# Mutating a minibinder against an *Enterococcus faecalis* protein

The target was a 5-bromo-4-chloroindolyl phosphate hydrolysis family protein from *Enterococcus faecalis*, possibly a single domain of it.

Target sequence: LRRYKKIVKKTYIISYNELTNKSRNLKKIEQVELGVASAKGIFKHLVKYPEAITHFSDFLYHKVPEILRASERFLSIKEDKLSTEEITLATNGILSTIRVLSESITDDYEKLVSEASEEISLSKKLVERKNG

Starting binder, 79 residues: DEEEAADILQKILAEAPKLIEEVEYAYEKAKESGELDPSGIKKALKTLYKAVIALLYILFGILEAAIDEDDEDEEEDDD

Co-folded model of the target and the binder:
Amino acid sequence: LRRYKKIVKKTYIISYNELTNKSRNLKKIEQVELGVASAKGIFKHLVKYPEAITHFSDFLYHKVPEILRASERFLSIKEDKLSTEEITLATNGILSTIRVLSESITDDYEKLVSEASEEISLSKKLVERKNG
Amino acid sequence: DEEEAADILQKILAEAPKLIEEVEYAYEKAKESGELDPSGIKKALKTLYKAVIALLYILFGILEAAIDEDDEDEEEDDD
Repeated sequence: LRRYKKIVKKTYIISYNELTNKSRNLKKIEQVELGVASAKGIFKHLVKYPEAITHFSDFLYHKVPEILRASERFLSIKEDKLSTEEITLATNGILSTIRVLSESITDDYEKLVSEASEEISLSKKLVERKNG
Repeated sequence: DEEEAADILQKILAEAPKLIEEVEYAYEKAKESGELDPSGIKKALKTLYKAVIALLYILFGILEAAIDEDDEDEEEDDD
């Protein structure tokens, strides 16, 4: 786990700091990063409340496997002797897939945050009544 | 290091499907018994979380670098 964290940190810093002068790619980067943060939020929620798995079955059993599939396709590109055009098309397809998944995962997380915010507000009102 | 990243990615891909199956199995067993075992499911979810997030970061960083040219580390491994 620590080795992948080192590689992810290295790649991530390069993506953000070195590419800020390419504004159109920055928007694509921001979209995927929001999806990553959203996935983190969903997983943290599921770890805290495992009973919520039924509400995130599409995330766990469809979207996560699609991430695995994109990873497998990337490894296949590296192992196969493909032409430059074939590599470019495959890479762009994988990136497009990840962007679409990121947007979908962000939508899932926004629904979760909206529901959690309502619950916190209701709990706060109950506490205020009891104290007051 | 592209070779190290690919090796780590391959190790994660070997483990992640098993973790998904473990979550499914633990959830289905909990439904059969009528009670969720939160500790087993939490452990599997934590491991799956780390794996999936690592995959997303590695995939995006590698693909972005391949498209936009990463000057700092890929110059040494440029084929």

All structures and effects on binding described here were computed, not measured.

## Round 1: Lys11→Tyr and Pro17→Met

In the binder's first helix, Lys11 had no lasting target contact, while Pro17 rested against the target's Leu68. The double mutant was a poorer predicted binder than the starting design. It could not be placed reliably on the target, so the cause was unclear. Like every variant that brought no gain, it was set aside, and the starting design remained the running best.

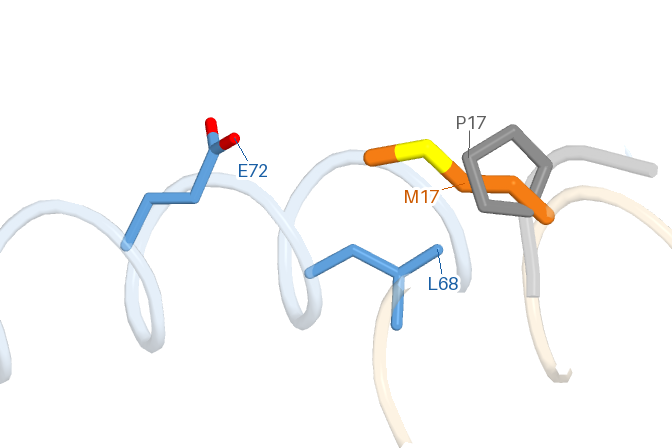
Pro17→Met near the target's Leu68 and Glu72, with the old side chain gray, the new one orange and target residues blue. These views use one predicted model apiece and draw its polar contacts as dashes; the description keeps to bonds found in a majority of the models.

## Round 2: Val23→Glu and Ile67→Tyr

The binder's Val23, in helix 1, grazed the target's Ile53 and Tyr61; its Ile67, in helix 2, grazed the target's Leu95. By the score, this variant was far inferior. Its binding mode was uncertain, but a charge or a bulky ring may have suited these hydrophobic margins badly.

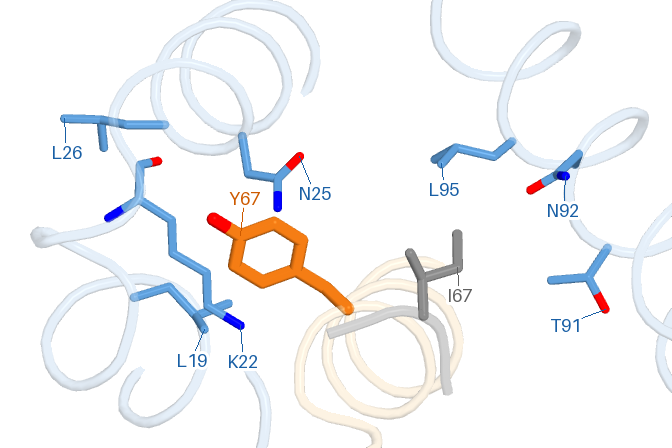
Ile67→Tyr, overlaid on the earlier pose, near the target's Asn25, Leu26 and Leu95.

## Round 3: Tyr57→Lys, Leu59→His and Asp68→Thr

All three positions lay in binder helix 2. Tyr57 touched the target's Val36 and Lys40, hydrogen-bonding to the latter; Leu59 sat among Ala70, Ser71, Phe74 and Ile98; and Asp68 brushed Leu19 and Lys22. A poorer predicted binder resulted, with no dependable pose. Lysine may have been repelled by the target's Lys40, and histidine was perhaps too polar for its pocket.

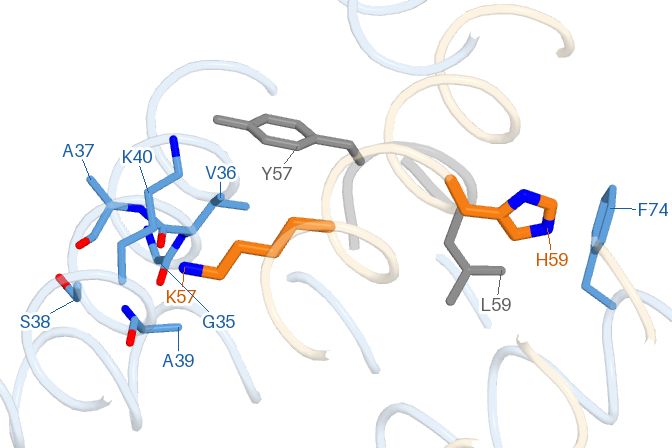
Leu59→His and Tyr57→Lys, overlaid on the earlier pose, with the target's Val36, Lys40 and Phe74.

## Round 4: Ile20→Leu and Leu45→Met

Ile20 in binder helix 1 met the target's Tyr61, Val64 and Pro65, and Leu45 in helix 2 met its Leu46, Val47 and Ile53. The pair proved inferior by the score. No trustworthy complex emerged to explain why such conservative mutations fared this way.

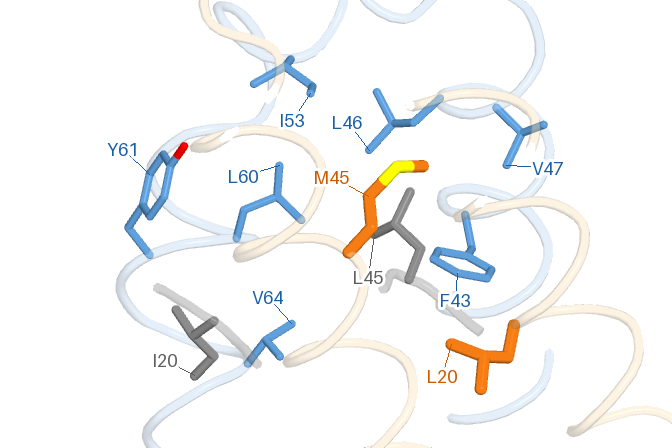
Leu45→Met and Ile20→Leu beside the target's Leu46, Ile53, Tyr61 and Val64.

## Round 5: Tyr49→Val, Lys50→Phe and Leu59→Pro

Along binder helix 2, Tyr49 lay against the target's Lys40 and Phe43, Lys50 against Leu1, and Leu59 in the pocket by Phe74 and Ile98. This was a much poorer predicted binder, and its placement was unresolved. Proline was the likeliest culprit, since it cannot donate the backbone hydrogen bond that a helix needs.

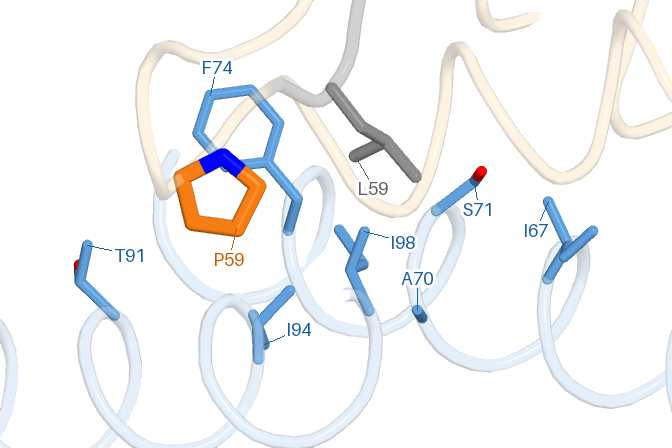
Leu59→Pro, overlaid on the earlier pose, among the target's Ala70, Ser71, Phe74 and Ile98.

## Round 6: Leu9→Met, Gln10→Leu and Leu48→Gln

Leu9 and Gln10 in binder helix 1 both contacted the target's Leu75, while Leu48 in helix 2 leaned on its Phe43. The score marked the variant as inferior. With the pose in doubt, one possible reason was that a polar amide made a poor substitute for leucine against the aromatic ring.

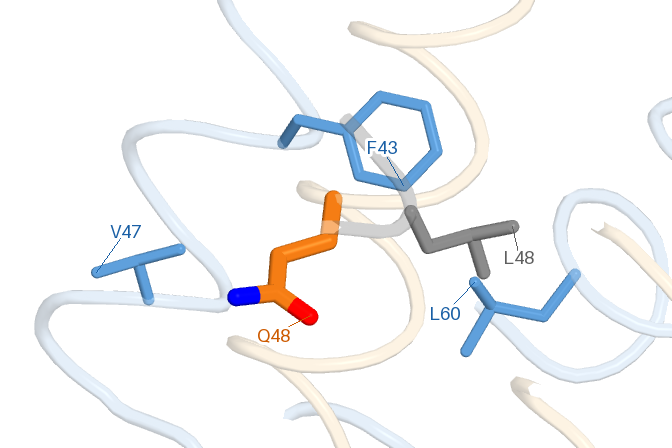
Leu48→Gln, overlaid on the earlier pose, near the target's Phe43, Val47 and Leu60.

## Round 7: Lys11→Met, Leu36→Pro and Leu55→Lys

The binder's Lys11 had no regular partner, its loop residue Leu36 touched the target's Glu51, and Leu55 in helix 2 covered the target's Ile67 and Leu68. Together the mutations gave a far poorer predicted binder. No convincing arrangement was found; burying a lysine against two aliphatic side chains would plausibly have been costly.

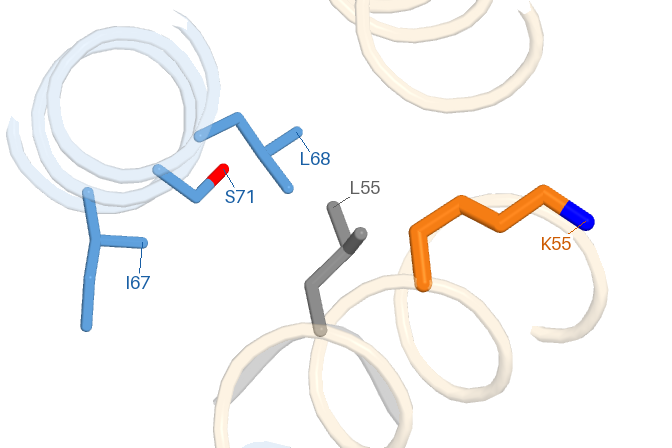
Leu55→Lys beside the target's Ile67, Leu68 and Ser71.

## Round 8: Ala16→Gly, Ile20→Leu and Val23→Leu

On one face of binder helix 1, Ala16 touched the target's Leu68, Ile20 met Tyr61, Val64 and Pro65, and Val23 skimmed Ile53 and Tyr61. The triple mutant was inferior by the score and could not be positioned with confidence. Glycine may have loosened the helix while removing a small hydrophobic contact.

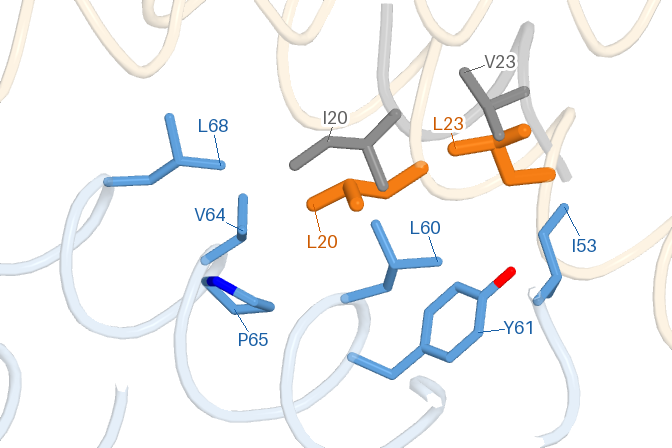
Ile20→Leu and Val23→Leu facing the target's Ile53, Tyr61, Val64 and Pro65.

## Round 9: Tyr49→Gly and Leu56→Met

In binder helix 2, Tyr49 contacted the target's Lys40 and Phe43, and Leu56 reached between its Val36 and Ile67. The variant was a better predicted binder and became the running best, carrying both mutations forward.

Gly49 only grazed Phe43, while Met56 kept both of leucine's partners. The binder shifted, and its Tyr57 lost both packing and hydrogen bond with the target's Lys40. Removing a ring or adding a flexible side chain may have let the helix settle more comfortably, but the contacts alone did not explain the gain.

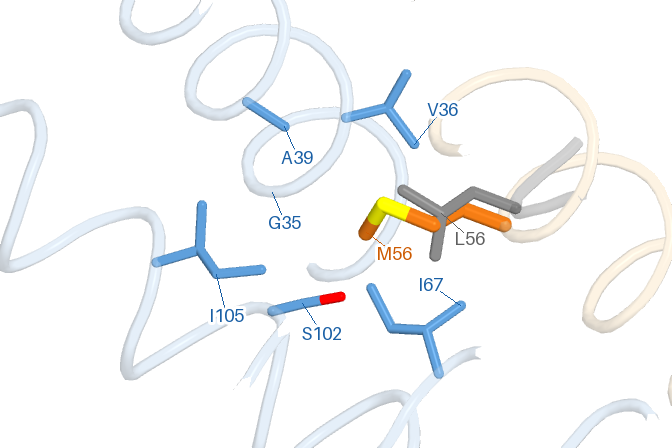
Leu56→Met among the target's Val36, Ala39 and Ile67.

## Round 10: Leu48→Asn and Leu63→Phe

These two leucines of binder helix 2 rested on the target's Phe43 and Leu95, respectively. Their replacement was far inferior by the score, leaving no reliable pose. Asparagine, polar and a weak helix former, probably served badly beside Phe43, though crowding by the new phenylalanine could also have contributed.

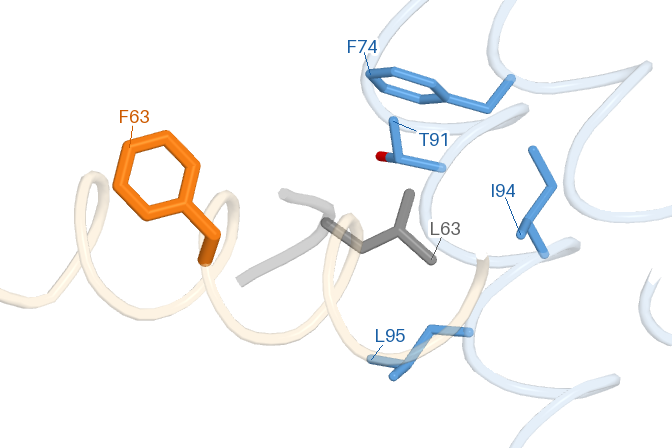
Leu63→Phe, overlaid on the earlier pose, near the target's Phe74, Ile94 and Leu95.

## Round 11: Val52→Ile and Glu74→Ile

Val52 in binder helix 2 touched the target's Phe43 and Val64; Glu74, in the binder's acidic tail, had no stable contact. The score was essentially unchanged, so neither mutation was kept. Ile52 held the same partners and Ile74 found none, while a shift separated the binder's Ile53 from the target's Val36. The extra methyl group at 52 was apparently tolerated.

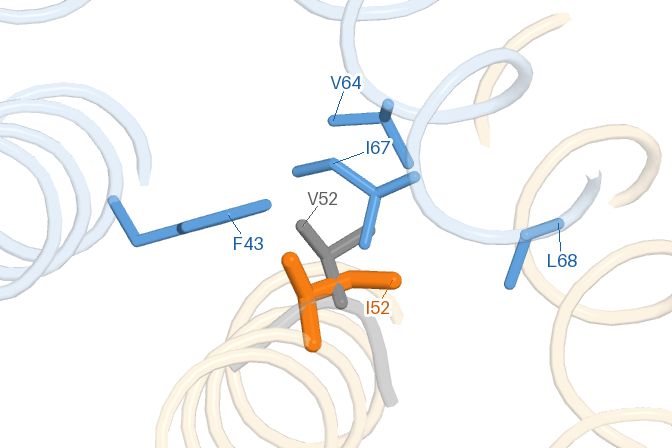
Val52→Ile near the target's Phe43 and Val64.

## Round 12: Ile62→Glu and Glu74→Trp

Ile62 in binder helix 2 lay against the target's Phe74, and the binder's Glu74 was again unengaged. The result was neither a better nor a poorer predicted binder. Glu62 still touched the ring, Trp74 gained no partner, and the binder shifted, its Ile53 again leaving the target's Val36. Position 62 was probably exposed enough for the carboxylate to stay solvated.

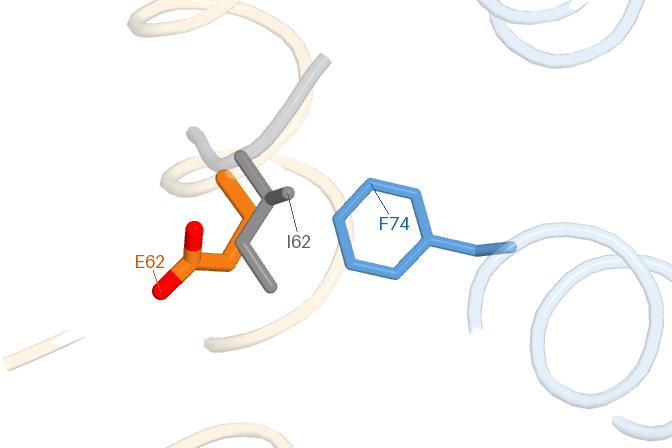
Ile62→Glu beside the target's Phe74.

## Round 13: Lys42→Ile, Leu48→Gln and Glu69→Asp

Within binder helix 2, Lys42 contacted the target's Val47 and Pro50, Leu48 contacted Phe43, and Glu69 had no consistent partner. This combination was a much poorer predicted binder. Although its pose was uncertain, suspicion again fell on the loss of leucine beside the target's Phe43.

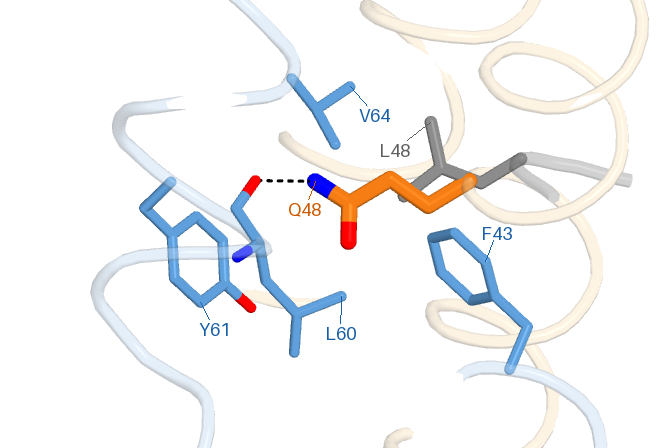
Leu48→Gln near the target's Phe43, Leu60 and Val64.

## Round 14: Ile20→Leu and Leu59→Phe

In the running best, Ile20 touched the target's Tyr61, and Leu59 sat among its Ala70, Ser71, Phe74 and Ile98. By the score, the variant was about level, and it was not adopted.

Leu20 added the target's Pro65, while Phe59 traded Ala70 for Ile94 and Leu95. As the binder moved, its Leu55, Met56 and Leu63 gained the target's Ser71, Gly35 and Ile29, respectively, but its Phe60 lost Val32. The pocket seemed to accept a larger hydrophobic group without rewarding it.

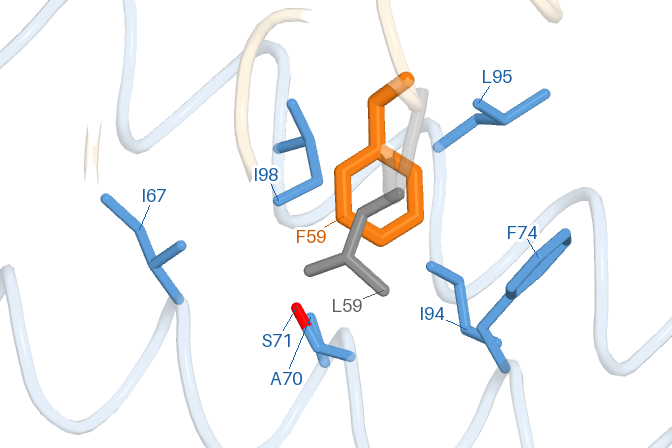
Leu59→Phe among the target's Ser71, Phe74, Ile94, Leu95 and Ile98.

## Round 15: Leu13→Tyr and Leu48→Phe

Leu13 in binder helix 1 nestled against the target's Leu68, Ser71 and Glu72, and Leu48 against its Phe43. The double mutant was markedly inferior by the score, with no credible placement. Either ring may have been too large for its site, so hydrophobicity alone was perhaps not enough at 48.

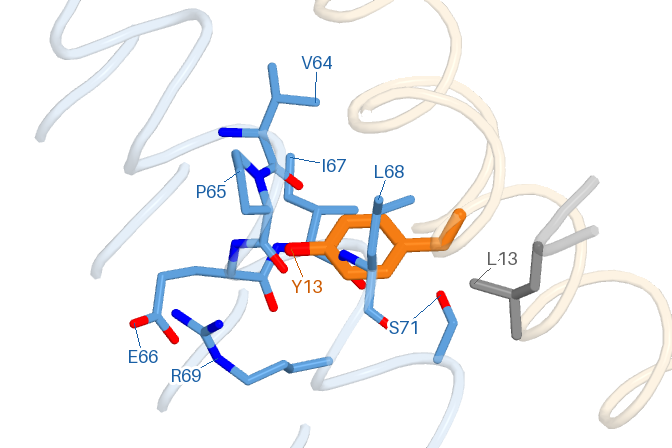
Leu13→Tyr, overlaid on the earlier pose, near the target's Leu68 and Ser71.

## Round 16: Val23→Thr, Met56→Phe and Leu59→Val

The binder's Val23 skimmed the target's Ile53 and Tyr61, Met56 met Val36 and Ile67, and Leu59 occupied the pocket by Phe74. These mutations made a poorer predicted binder.

In the shifted pose, Thr23 kept its light contacts and Phe56 added the target's Val32, Ile98 and Ile105, but Val59 retained only Ile98. Valine probably underfilled the pocket, or the ring at 56 displaced the helix.

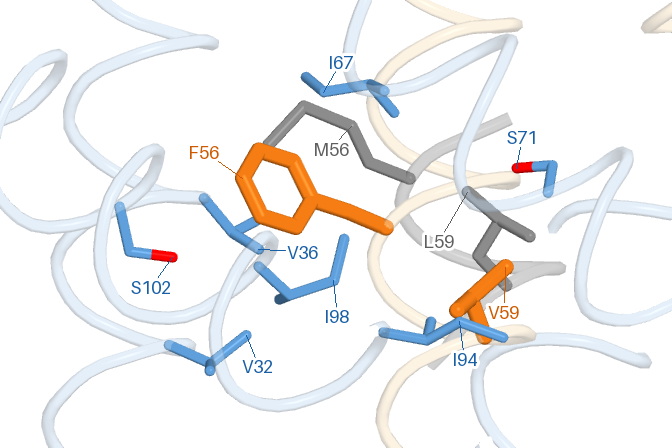
Met56→Phe and Leu59→Val with the target's Val32, Val36, Ile67 and Ile98.

## Round 17: Ala6→Met, Pro17→Lys and Glu24→Arg

Along binder helix 1, Ala6 just reached the target's Leu75 and Lys78, Pro17 touched Leu68, and Glu24 lay on Tyr61. The variant was superior by the score, and all three mutations entered the running best.

Met6 packed against the target's Phe74 and Lys78, Lys17 formed a salt bridge with Glu72, and Arg24 stayed on Tyr61. With the accompanying shift, the binder's Leu63 gained the target's Phe74 and its Leu55 lost Ile67. Added hydrophobic cover and charge pairing could each have helped. Removing proline may have too, although round 1 had done so without benefit.

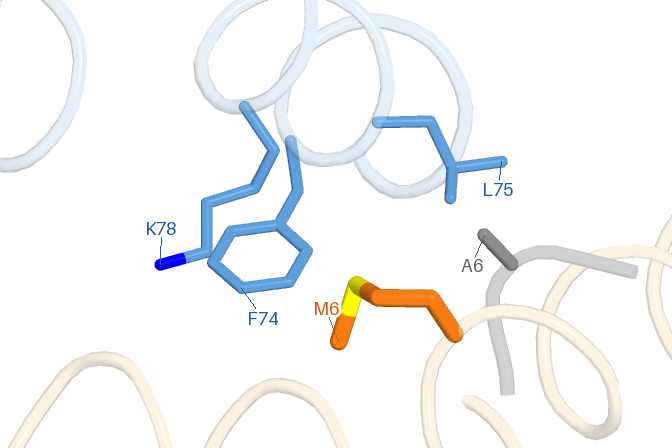
Ala6→Met beside the target's Phe74, Leu75 and Lys78.

## Round 18: Tyr27→Asp, Ile41→Met and Phe60→Leu

Tyr27 in binder helix 1 touched the target's Ile53 and Thr54. In helix 2, Ile41 grazed the target's Pro50 and Ile53, and Phe60 met Ile29, Val32 and Leu95. A better predicted binder emerged and took over as the running best.

Asp27 hydrogen-bonded to the target's Tyr61, Met41 packed properly against Pro50 and Ile53, and Leu60 exchanged Leu95 for Glu33. The binder shifted: its Leu45 gained the target's Leu60 and its Ile67 gained Asn25, while its Leu59 lost Ala70 and its Leu63 lost Phe74 and Thr91. Its Glu64 also approached the like-charged target Glu33. The new hydrogen bond and methionine's longer reach may have outweighed these costs.

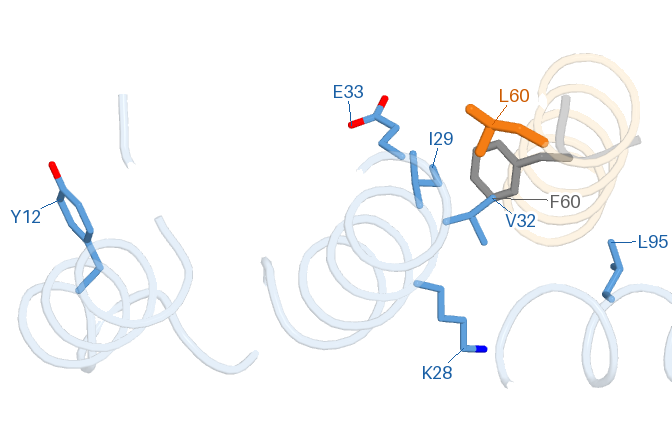
Phe60→Leu near the target's Ile29, Val32, Glu33 and Leu95.

## Round 19: Asp27→Ile, Leu48→Phe and Gly49→Tyr

The binder's Asp27 hydrogen-bonded to the target's Tyr61, Leu48 rested on Phe43, and Gly49 lightly touched the same ring. By the score, the variant was far inferior, and it was discarded. Its pose was unreliable, but isoleucine could not have kept the hydrogen bond, and two adjacent rings probably crowded the target's Phe43.

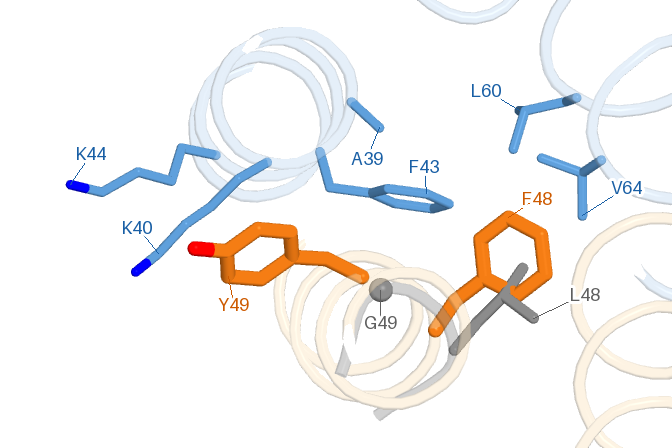
Leu48→Phe and Gly49→Tyr, overlaid on the earlier pose, near the target's Lys40 and Phe43.

## The final design

The best design came from round 18. It was a far better predicted binder than the start, with a confidently modelled interface, and carried Ala6→Met, Pro17→Lys, Glu24→Arg, Tyr27→Asp, Ile41→Met, Tyr49→Gly, Leu56→Met and Phe60→Leu.

Final sequence: DEEEAMDILQKILAEAKKLIEEVRYADEKAKESGELDPSGMKKALKTLGKAVIALMYILLGILEAAIDEDDEDEEEDDD

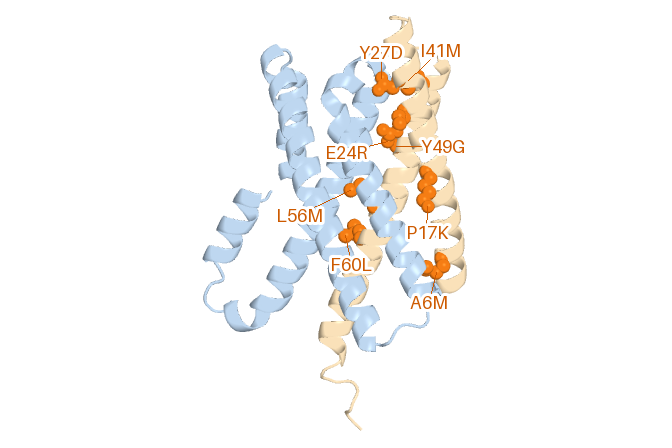
The final complex, with the target pale blue, the binder pale orange and the mutated side chains as orange spheres.

## What this target wants

No mutation was tested alone, so these preferences were inferred from combinations. The predictions favored a mostly aliphatic face on binder helix 2: Met41 and Leu45 by the target's Pro50 and Ile53, Leu48 and Val52 on Phe43, Met56 between Val36 and Ile67, Leu59 on Ile98, and Leu60 and Leu63 by Ile29. Gly49 accompanied the first gain, suggesting that little bulk was needed there.

On binder helix 1, they favored hydrophobic cover from Met6, Leu9 and Leu13 over the target's Phe74, Leu75 and Leu68, and from Ile20 over Tyr61. Polar partners complemented this, with the binder's Glu2 paired to the target's Lys78, Lys17 to Glu72, and Asp27 to Tyr61.

The predictions argued against replacing the binder's Leu48, since every variant with a polar or aromatic residue there fared worse. They also disfavored designs with lysine at binder position 55, tyrosine at 13, or proline, histidine or valine at 59. Hydrophobic residues at 74 in the binder's tail brought no predicted benefit.